Client: The target is the 23S rRNA methyltransferase RlmB: MQDGVLCYNRGMKTNDIVYGVHAVTEALLANTGNKLYLQEDLRGKNLEKVKELATEKKVSISWTSKKSLSEMTEGAVHQGFVLRVSEFAYSELDHILAKTRQEENPLLLILDGLTDPHNLGSILRTADATNVSGVIIPKHRAVGVTPVVAKTATGAIEHVPIARVTNLSQTLDKLKDEGFWTFGTDMNGTPCHKWNTKGKSPSSSEMKEKASLATSKNRLMR

The starting nanobody, numbered sequentially like the target, is: QVQLQESGGGLVQAGGSLRLSCAASGSTSGIVIMGWYRQAPGKLRELVAAINIDGDTNYADSVKGRFTISRDNAKNTVYLQMNSLKAEDTAVYYCNALKIRNLRPYEYWGQGTQVTVSS

Predicted complex (target, then binder):
């Protein structure tokens, strides 16, 4: 009886989809949308607003059944709005470093071993709120910027530069050579070591989630 | 709130030595870097030496090999050992601390201590 399987994703990433009115609108404004999927029986002001924005951004529209949208989103609440996006455009590390040279007190956040997308999204939201200069994550054994991360971050991924790097140890060495202090922290940015009299920094295990902060060594004050 | 108190400044003959101390008090949790800046009359304040919570150090080129920054693991105190002092080292020396809390940097300064190197 039926049609062949529609294959939406032949690449290596299966979660390059955003869904829901807010996330779809933000992704369209950021010019990251490739194809918009709208629920066939959708009506209302939100529909008209999203259609107008998609047309303005030259994003094609496909009208799709509720069942198909639910399959695309793996059962998530999509509100009838699904957008296939370009892979998130990570910043080059050197571009982030150039930005920091113009800042008075730059702060870089380096995340190691973080695999929970909700945790990454929450951290990015905090980094945006505090004007962190950039966030560095590994390409492997860690979560990247996925649709779940983008939804949790509530717009932060458009403001905070994020770089992916192959080797965190080499990256930390590069930061030190480029004139940055680096030091270990928990995922909230709290230093692992205390300056007061009562303790040593705990040893990090290789399998534990951990973070590092980097800031410029060369701060001039008048 | 963090308070920084310098001590150890004074008058010393060229070639001599001084040891500056800086004690941090108050809400010191989260301090990640402490160090020393100096300001001579008519000049901008410049970095002299700094040390982070992991013990890594940074020195201005003009003091490398002569000055040593260190910290006391039992206290919130950093020291600057200044050897082979020159007239050019004459300045007010300020302690500085950088605290990070919730990914926000906070910077604190001491009131300064005078170091004078006479010929």
């Amino acid at each position: 009886m039926q049609d062949g399987v529609l294959c939406y994703n032949r690449g290596m990433k299966t979660n390059d989809i955003v869904y829901g009115v807010h996330a779809v609108t933000e992704a369209l404004l950021a010019n990251t949308g490739n194809k918009l999927y709208l629920q066939e029986d959708l009506r209302g002001k939100n529909l008209e607003k999203v259609k107008e924005l998609a047309t303005e951004k030259k994003v094609s529209i496909s009208w799709t059944s509720k069942k198909s949208l639910s399959e695309m989103t793996e059962g998530a609440v999509h509100q009838g709005f699904v957008l296939r996006v370009s892979e998130f455009a990570y910043s080059e590390l050197d571009h982030i470093l150039a930005k920091t040279r113009q800042e008075e007190n730059p702060l870089l956040l380096i995340l190691d071993g973080l695999t929970d997308p909700h945790n990454l999204g929450s951290i990015l939201r905090t980094a945006d709120a505090t004007n962190v200069s950039g966030v560095i994550i590994p390409k492997h054994r860690a979560v990247g910027v996925t649709p779940v991360v983008a939804k949790t971050a509530t717009g932060a991924i458009e403001h905070v530069p994020i770089a992916r790097v192959t080797n965190l140890s080499q990256t930390l060495d590069k930061l030190k050579d480029e004139g940055f202090w680096t030091f270990g922290t928990d995922m909230n940015g709290t230093p692992c070591h205390k300056w007061n009299t009562k303790g040593k920094s705990p040893s990090s295990s290789e399998m534990k989630e951990k973070a590092s902060l980097a800031t410029s060594k060369n701060r001039l004050m008048r | 709130q963090v308070q920084l108190q310098e001590s150890g400044g004074g008058l010393v003959q060229a070639g001599g030595s001084l040891r500056l101390s800086c004690a941090a008090s108050g809400s010191t949790s989260g301090i990640v870097i402490m160090g020393w800046y100096r300001q001579a009359p008519g000049k901008l304040r410049e970095l002299v030496a700094a040390i982070n919570i992991d013990g890594d150090t940074n020195y201005a080129d003009s003091v490398k090999g002569r000055f040593t920054i260190s910290r006391d693991n039992a206290k919130n105190t950093v020291y600057l050992q200044m050897n082979s002092l020159k007239a050019e080292d004459t300045a007010v020396y300020y302690c500085n601390a950088l605290k990070i809390r919730n990914l926000r940097p906070y910077e604190y300064w001491g009131q300064g201590t005078q170091v004078t190197v006479s010929s």

Consultant: Every structure and binding effect here is a model's prediction, presumably a reasonable guess, but not a measurement.

Client: What do G30A in CDR1 and L103F in CDR3 do?

Consultant: Predicted affinity is about unchanged, so the starting design stays. Binder Leu103 sits among target Leu109, Thr126, Ala127 and Val132, with a backbone hydrogen bond to Thr130. Phenylalanine reaches further, to target Asn188, Gly189 and Leu213, but loses that bond, perhaps an even trade. Binder position 30 only grazes target Pro191 either way.

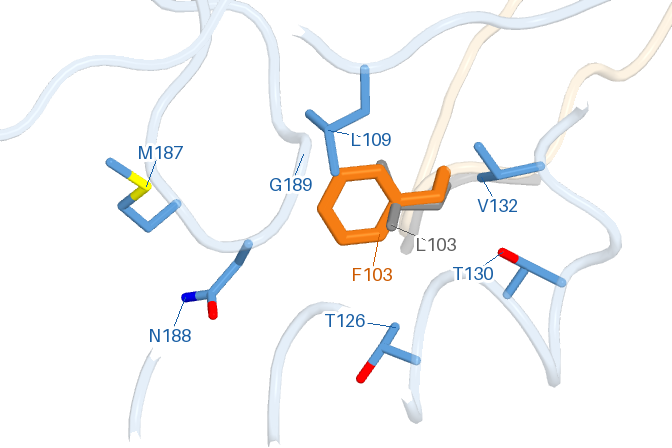
L103F near target Leu109, Thr126 and Val132, with the old side chain gray, the new one orange and target residues blue. In every panel, a dashed line is a polar contact in that particular model; the text counts only contacts that most of the models share.

Client: And I51F in CDR2 with L103G?

Consultant: This candidate is far less likely to bind, by the model, and has no reliable bound structure. Glycine removes the side chain from that largely nonpolar pocket, a plausible cause. Binder Ile51 scarcely meets the target, but a bulkier residue there could also disturb the nanobody.

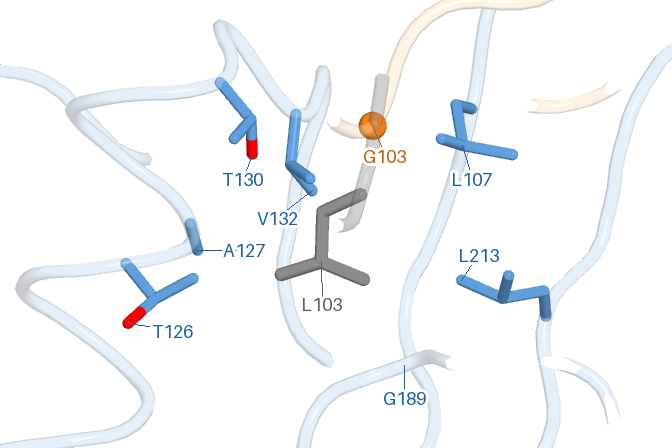
L103G near target Thr126, Ala127 and Val132.

Client: What about D56I in CDR2 with E107D in CDR3?

Consultant: Predicted affinity falls. Binder position 56 still lies against target Trp181, and the shorter Asp107 keeps the salt bridge to target Arg219. These contacts do not explain the decline.

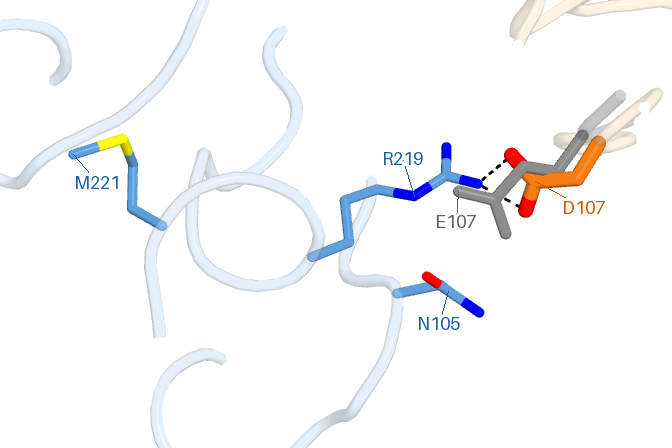
E107D beside target Asn105, Arg219 and Met221.

Client: Suppose E107D comes with D56E instead?

Consultant: That outperforms the starting design in silico and becomes the best design so far. Binder Glu56 only brushes target Trp181. Binder Asp107 keeps its salt bridge and adds a hydrogen bond to target Asn105, despite approaching the like charge of target Glu104. Only position 56 differs from the previous candidate, so glutamate is favored over isoleucine there, possibly because the position is partly exposed to water.

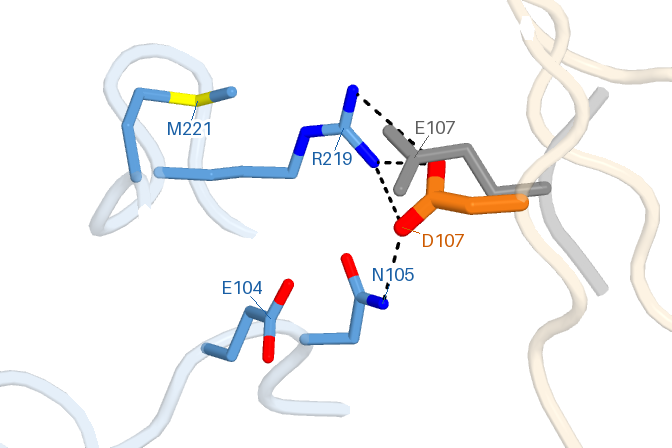
E107D beside target Glu104, Asn105 and Arg219.

Client: How do I100D and R104I, both in CDR3, fare?

Consultant: Predicted affinity falls sharply, and no dependable complex emerges. Binder Ile100 normally rests on target Leu213, where burying a charge would probably be costly. Binder Arg104 contacts target Thr130 and hydrogen-bonds to the backbone of Ala129, which an isoleucine side chain cannot do. Either mutation could contribute.

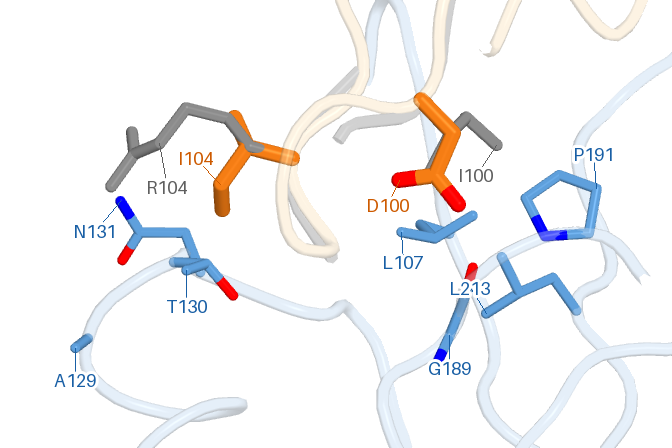
R104I and I100D laid onto the earlier design's pose, near target Ala129, Thr130 and Leu213.

Client: What happens with I31Y in CDR1 and P105Q in CDR3?

Consultant: The predicted effect is positive, and both carry forward. Binder Pro105 simply touches target Asn105, whereas glutamine hydrogen-bonds to that residue's backbone and to target Thr215 and Arg219, while lying against Leu107. Binder Tyr31 gives up isoleucine's contact with target Trp195. The glutamine's polar network is the likelier source of the gain, though it is not isolated.

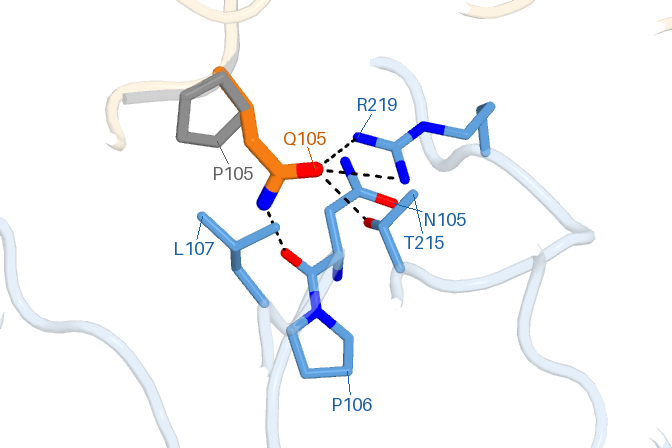
P105Q among target Asn105, Leu107, Thr215 and Arg219.

Client: And S29K in CDR1 with R104P?

Consultant: It is a poorer predicted binder. Binder Ser29 skims target His193, while lysine finds no lasting partner. Binder Pro104 still meets target Thr130, but binder Tyr37 and Leu98 lose contacts with target Arg219. Proline may constrain CDR3 unfavorably.

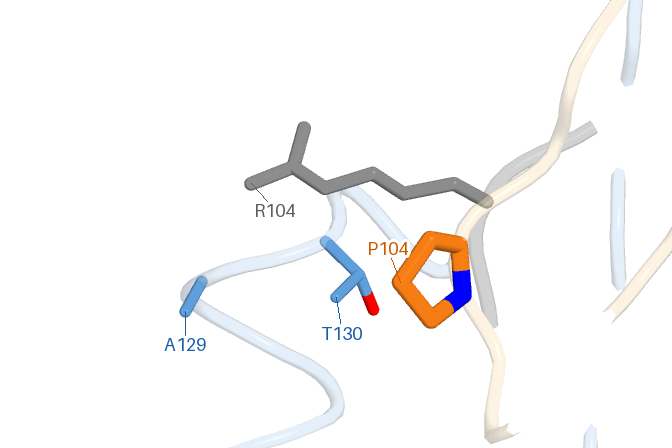
R104P beside target Ala129 and Thr130.

Client: What do I53Q in CDR2 and I100Q give?

Consultant: The candidate underperforms in silico. Binder Ile53 lies against target Pro191 and His193, contacts that glutamine mostly forfeits. Binder Gln100 stays beside target Phe183 and Leu213 and adds Pro191, but an amide probably suits these nonpolar neighbors less well.

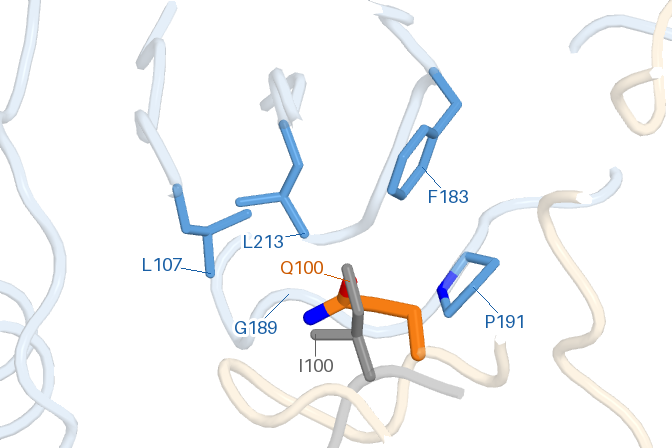
I100Q near target Phe183, Pro191 and Leu213.

Client: How about Y31I with D54N in CDR2?

Consultant: Predicted affinity rises, making this the best design so far. Restored binder Ile31 lies against target Trp195 and makes a backbone hydrogen bond to it. Binder Asp54 only grazes target Phe183, whereas neutral asparagine, which can donate hydrogen bonds, bonds to the backbone of target Thr182. Either change could account for the gain.

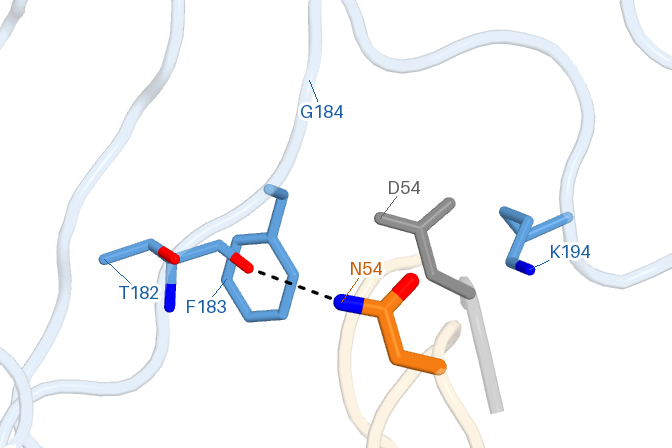
D54N near target Thr182 and Phe183.

Client: What follows from I33Y in CDR1 and L103I?

Consultant: Binding is less likely, by the model. At binder position 33, tyrosine keeps target Trp181 and reaches Lys217 and Arg219, but loses Phe183. Binder Ile103 leaves target Leu109 and Ala127 for Asn188 and Gly189. Its branch near the backbone may fit the pocket less well than leucine's shape.

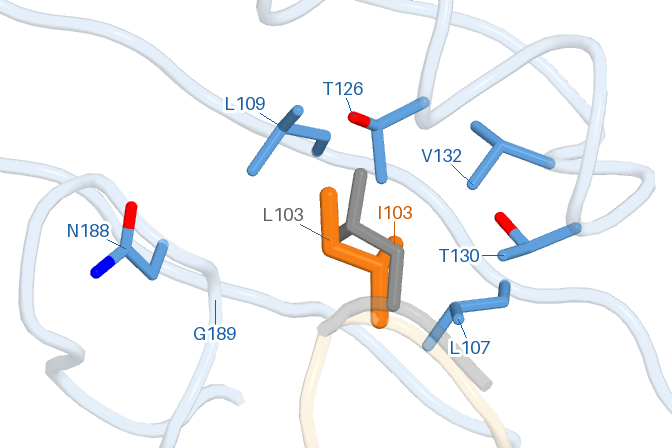
L103I near target Thr126, Val132, Asn188 and Gly189.

Client: And G30R with N58S in CDR2?

Consultant: The predicted effect is neutral, so neither is kept. Binder Arg30 reaches target Thr190 and hydrogen-bonds to the backbone of Pro191, which glycine hardly meets. Binder Ser58 retains contacts with target Trp181, Lys217 and Asn218, but drops the bond to Lys217's backbone. Gains and losses may cancel.

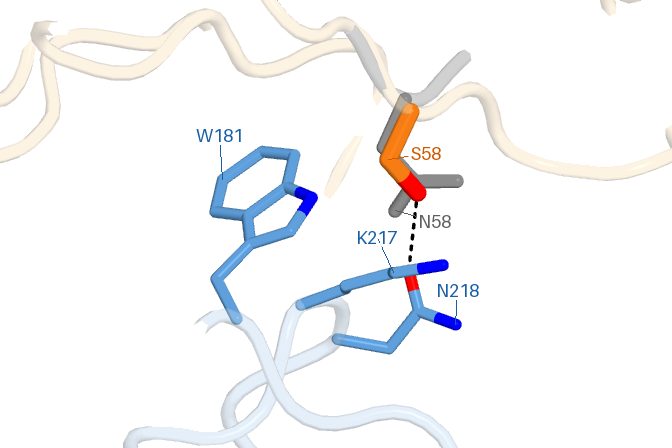
N58S beside target Trp181, Lys217 and Asn218.

Client: What about R104Q with Q105L?

Consultant: The predicted effect is negative. Binder Gln104 still touches target Thr130. Binder Leu105 stays against target Leu107 but cannot make glutamine's hydrogen bonds to target Asn105 and Arg219, suggesting that this position benefits from a polar tip.

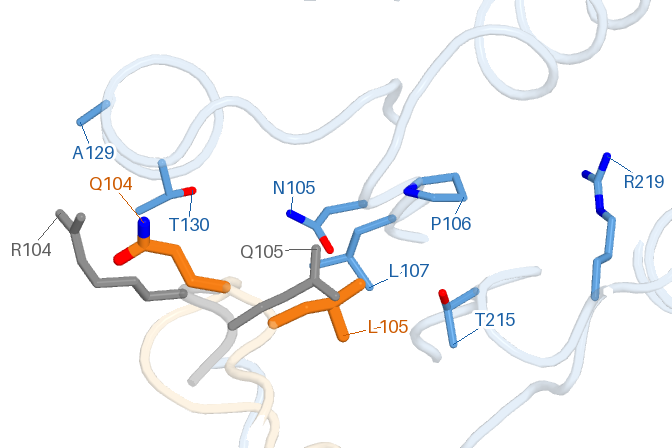
Q105L and R104Q near target Asn105, Leu107, Thr130 and Arg219.

Client: How do N52M in CDR2 and L98E in CDR3 compare?

Consultant: They make a much poorer predicted binder. Binder Asn52 touches target Trp181 and Phe183, while methionine keeps only Trp181. Binder Ile33 and Ile53 also lose target Phe183. Binder Glu98 turns leucine's contact with target Arg219 into a salt bridge, but the disruption around the aromatic ring may outweigh any benefit.

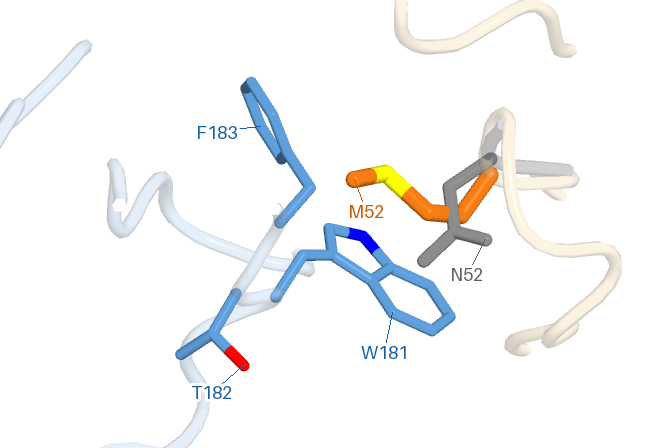
N52M beside target Trp181, Thr182 and Phe183.

Client: And S29T with I53P?

Consultant: Predicted affinity falls. Binder Thr29 gains a contact with target Lys194. However, binder Ile53 now spans target Phe183, Lys194 and Trp195, and proline retains only Trp195. Its short, rigid ring probably covers this surface poorly.

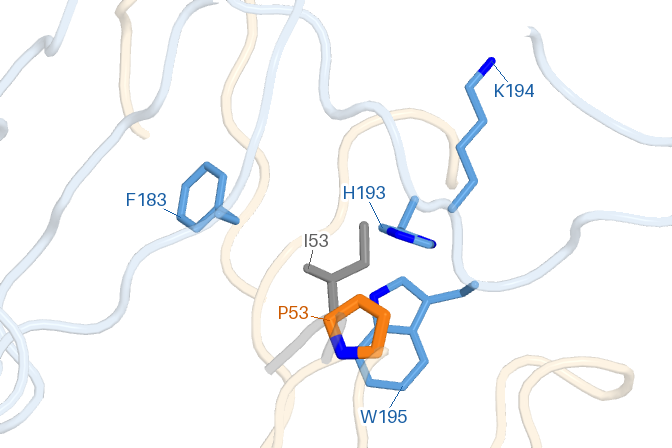
I53P near target Phe183, Lys194 and Trp195.

Client: What do M34L in CDR1 and R104T do?

Consultant: The candidate performs about equally in silico and is not adopted. Binder Leu34 meets target Trp195 as methionine does. Binder Thr104 nearly loses contact with target Thr130, suggesting that arginine is not essential there.

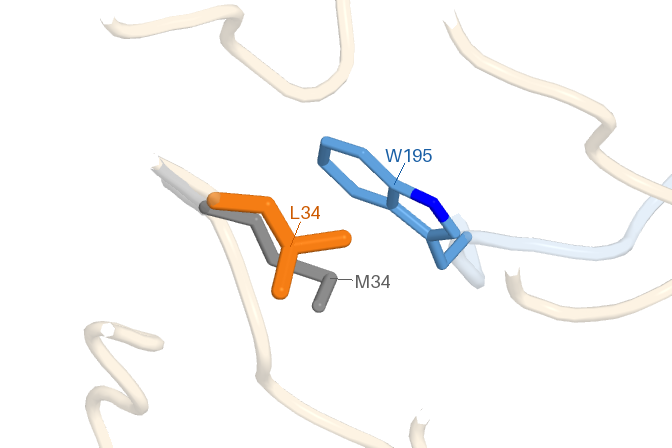
M34L beside target Trp195.

Client: What about I53Q with I100A?

Consultant: The predicted effect is strongly negative. Binder Gln53 still reaches target Phe183 and Trp195, but the small Ala100 loses target Leu213 and touches Pro191 instead. Binder Asn54, Asn58 and Gln105 also lose hydrogen bonds. Reduced nonpolar bulk may unsettle the wider interface.

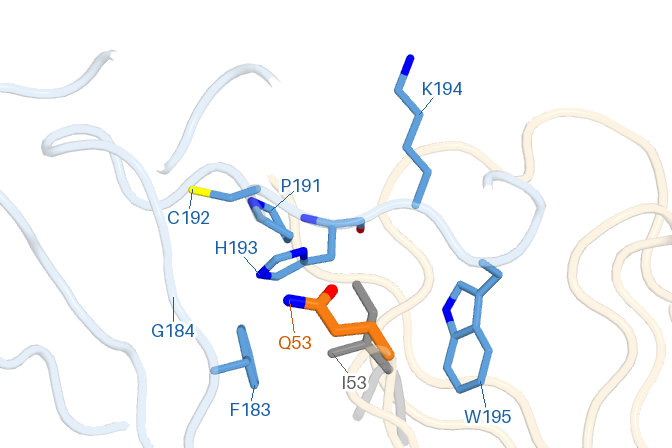
I53Q near target Phe183, His193 and Trp195.

Client: And I53V with L98P?

Consultant: This pair underperforms by a wide margin in silico. Binder Val53 preserves contact with target Phe183 and Trp195. Binder Pro98 loses leucine's contact with target Arg219, and binder Tyr37 loses its bond to that residue's backbone. Distortion of CDR3 by proline is plausible, though valine may contribute.

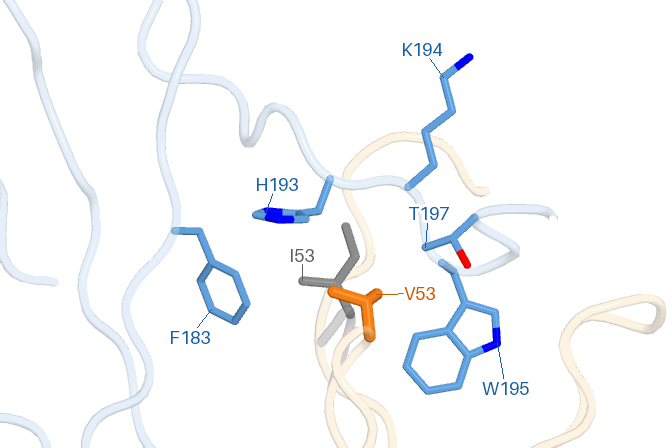
I53V near target Phe183, His193 and Trp195.

Client: Which design comes out best overall?

Consultant: The one carrying D54N, D56E, P105Q and E107D, with binder Ile31 restored. It is a far better predicted binder than the start, with a confidently modelled interface: QVQLQESGGGLVQAGGSLRLSCAASGSTSGIVIMGWYRQAPGKLRELVAAININGETNYADSVKGRFTISRDNAKNTVYLQMNSLKAEDTAVYYCNALKIRNLRQYDYWGQGTQVTVSS

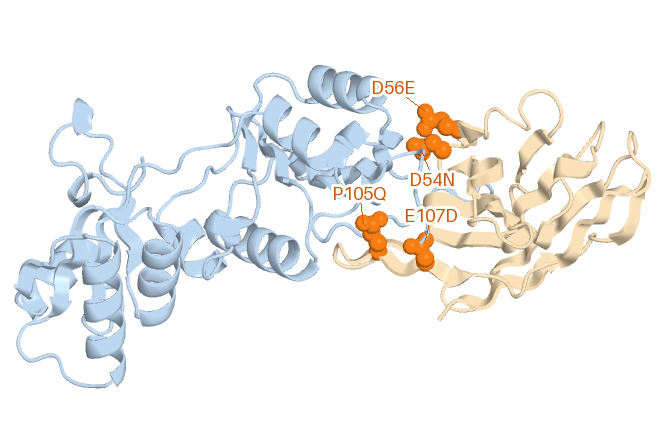
The whole final complex, with the target pale blue, the binder pale orange and side chains that differ from the start as orange spheres.

Client: So what does this target want from a binder?

Consultant: The predictions favor nonpolar cover for target Trp181, Phe183 and Trp195, supplied by binder Ile31, Val32, Ile33 and Ile53. Compact amides at binder positions 52, 54 and 58 complete that patch, and glutamate is preferred to isoleucine at 56.

In CDR3, they favor binder Ile100 against target Leu213, and a sizeable hydrophobic residue such as Leu103 in the pocket lined by target Leu109 and Val132. Around target Arg219, they favor binder Leu98 for packing, Tyr37 and Gln105 for hydrogen bonds, and an acid at 107 for the salt bridge. Binder position 30 appears tolerant.

Because mutations come in pairs, most individual preferences are inferences. With that caveat, the predictions argue against shrinking binder positions 53, 100 and 103, making 53 or 100 polar, replacing Gln105 with a nonpolar residue, or putting proline at 53, 98 or 104.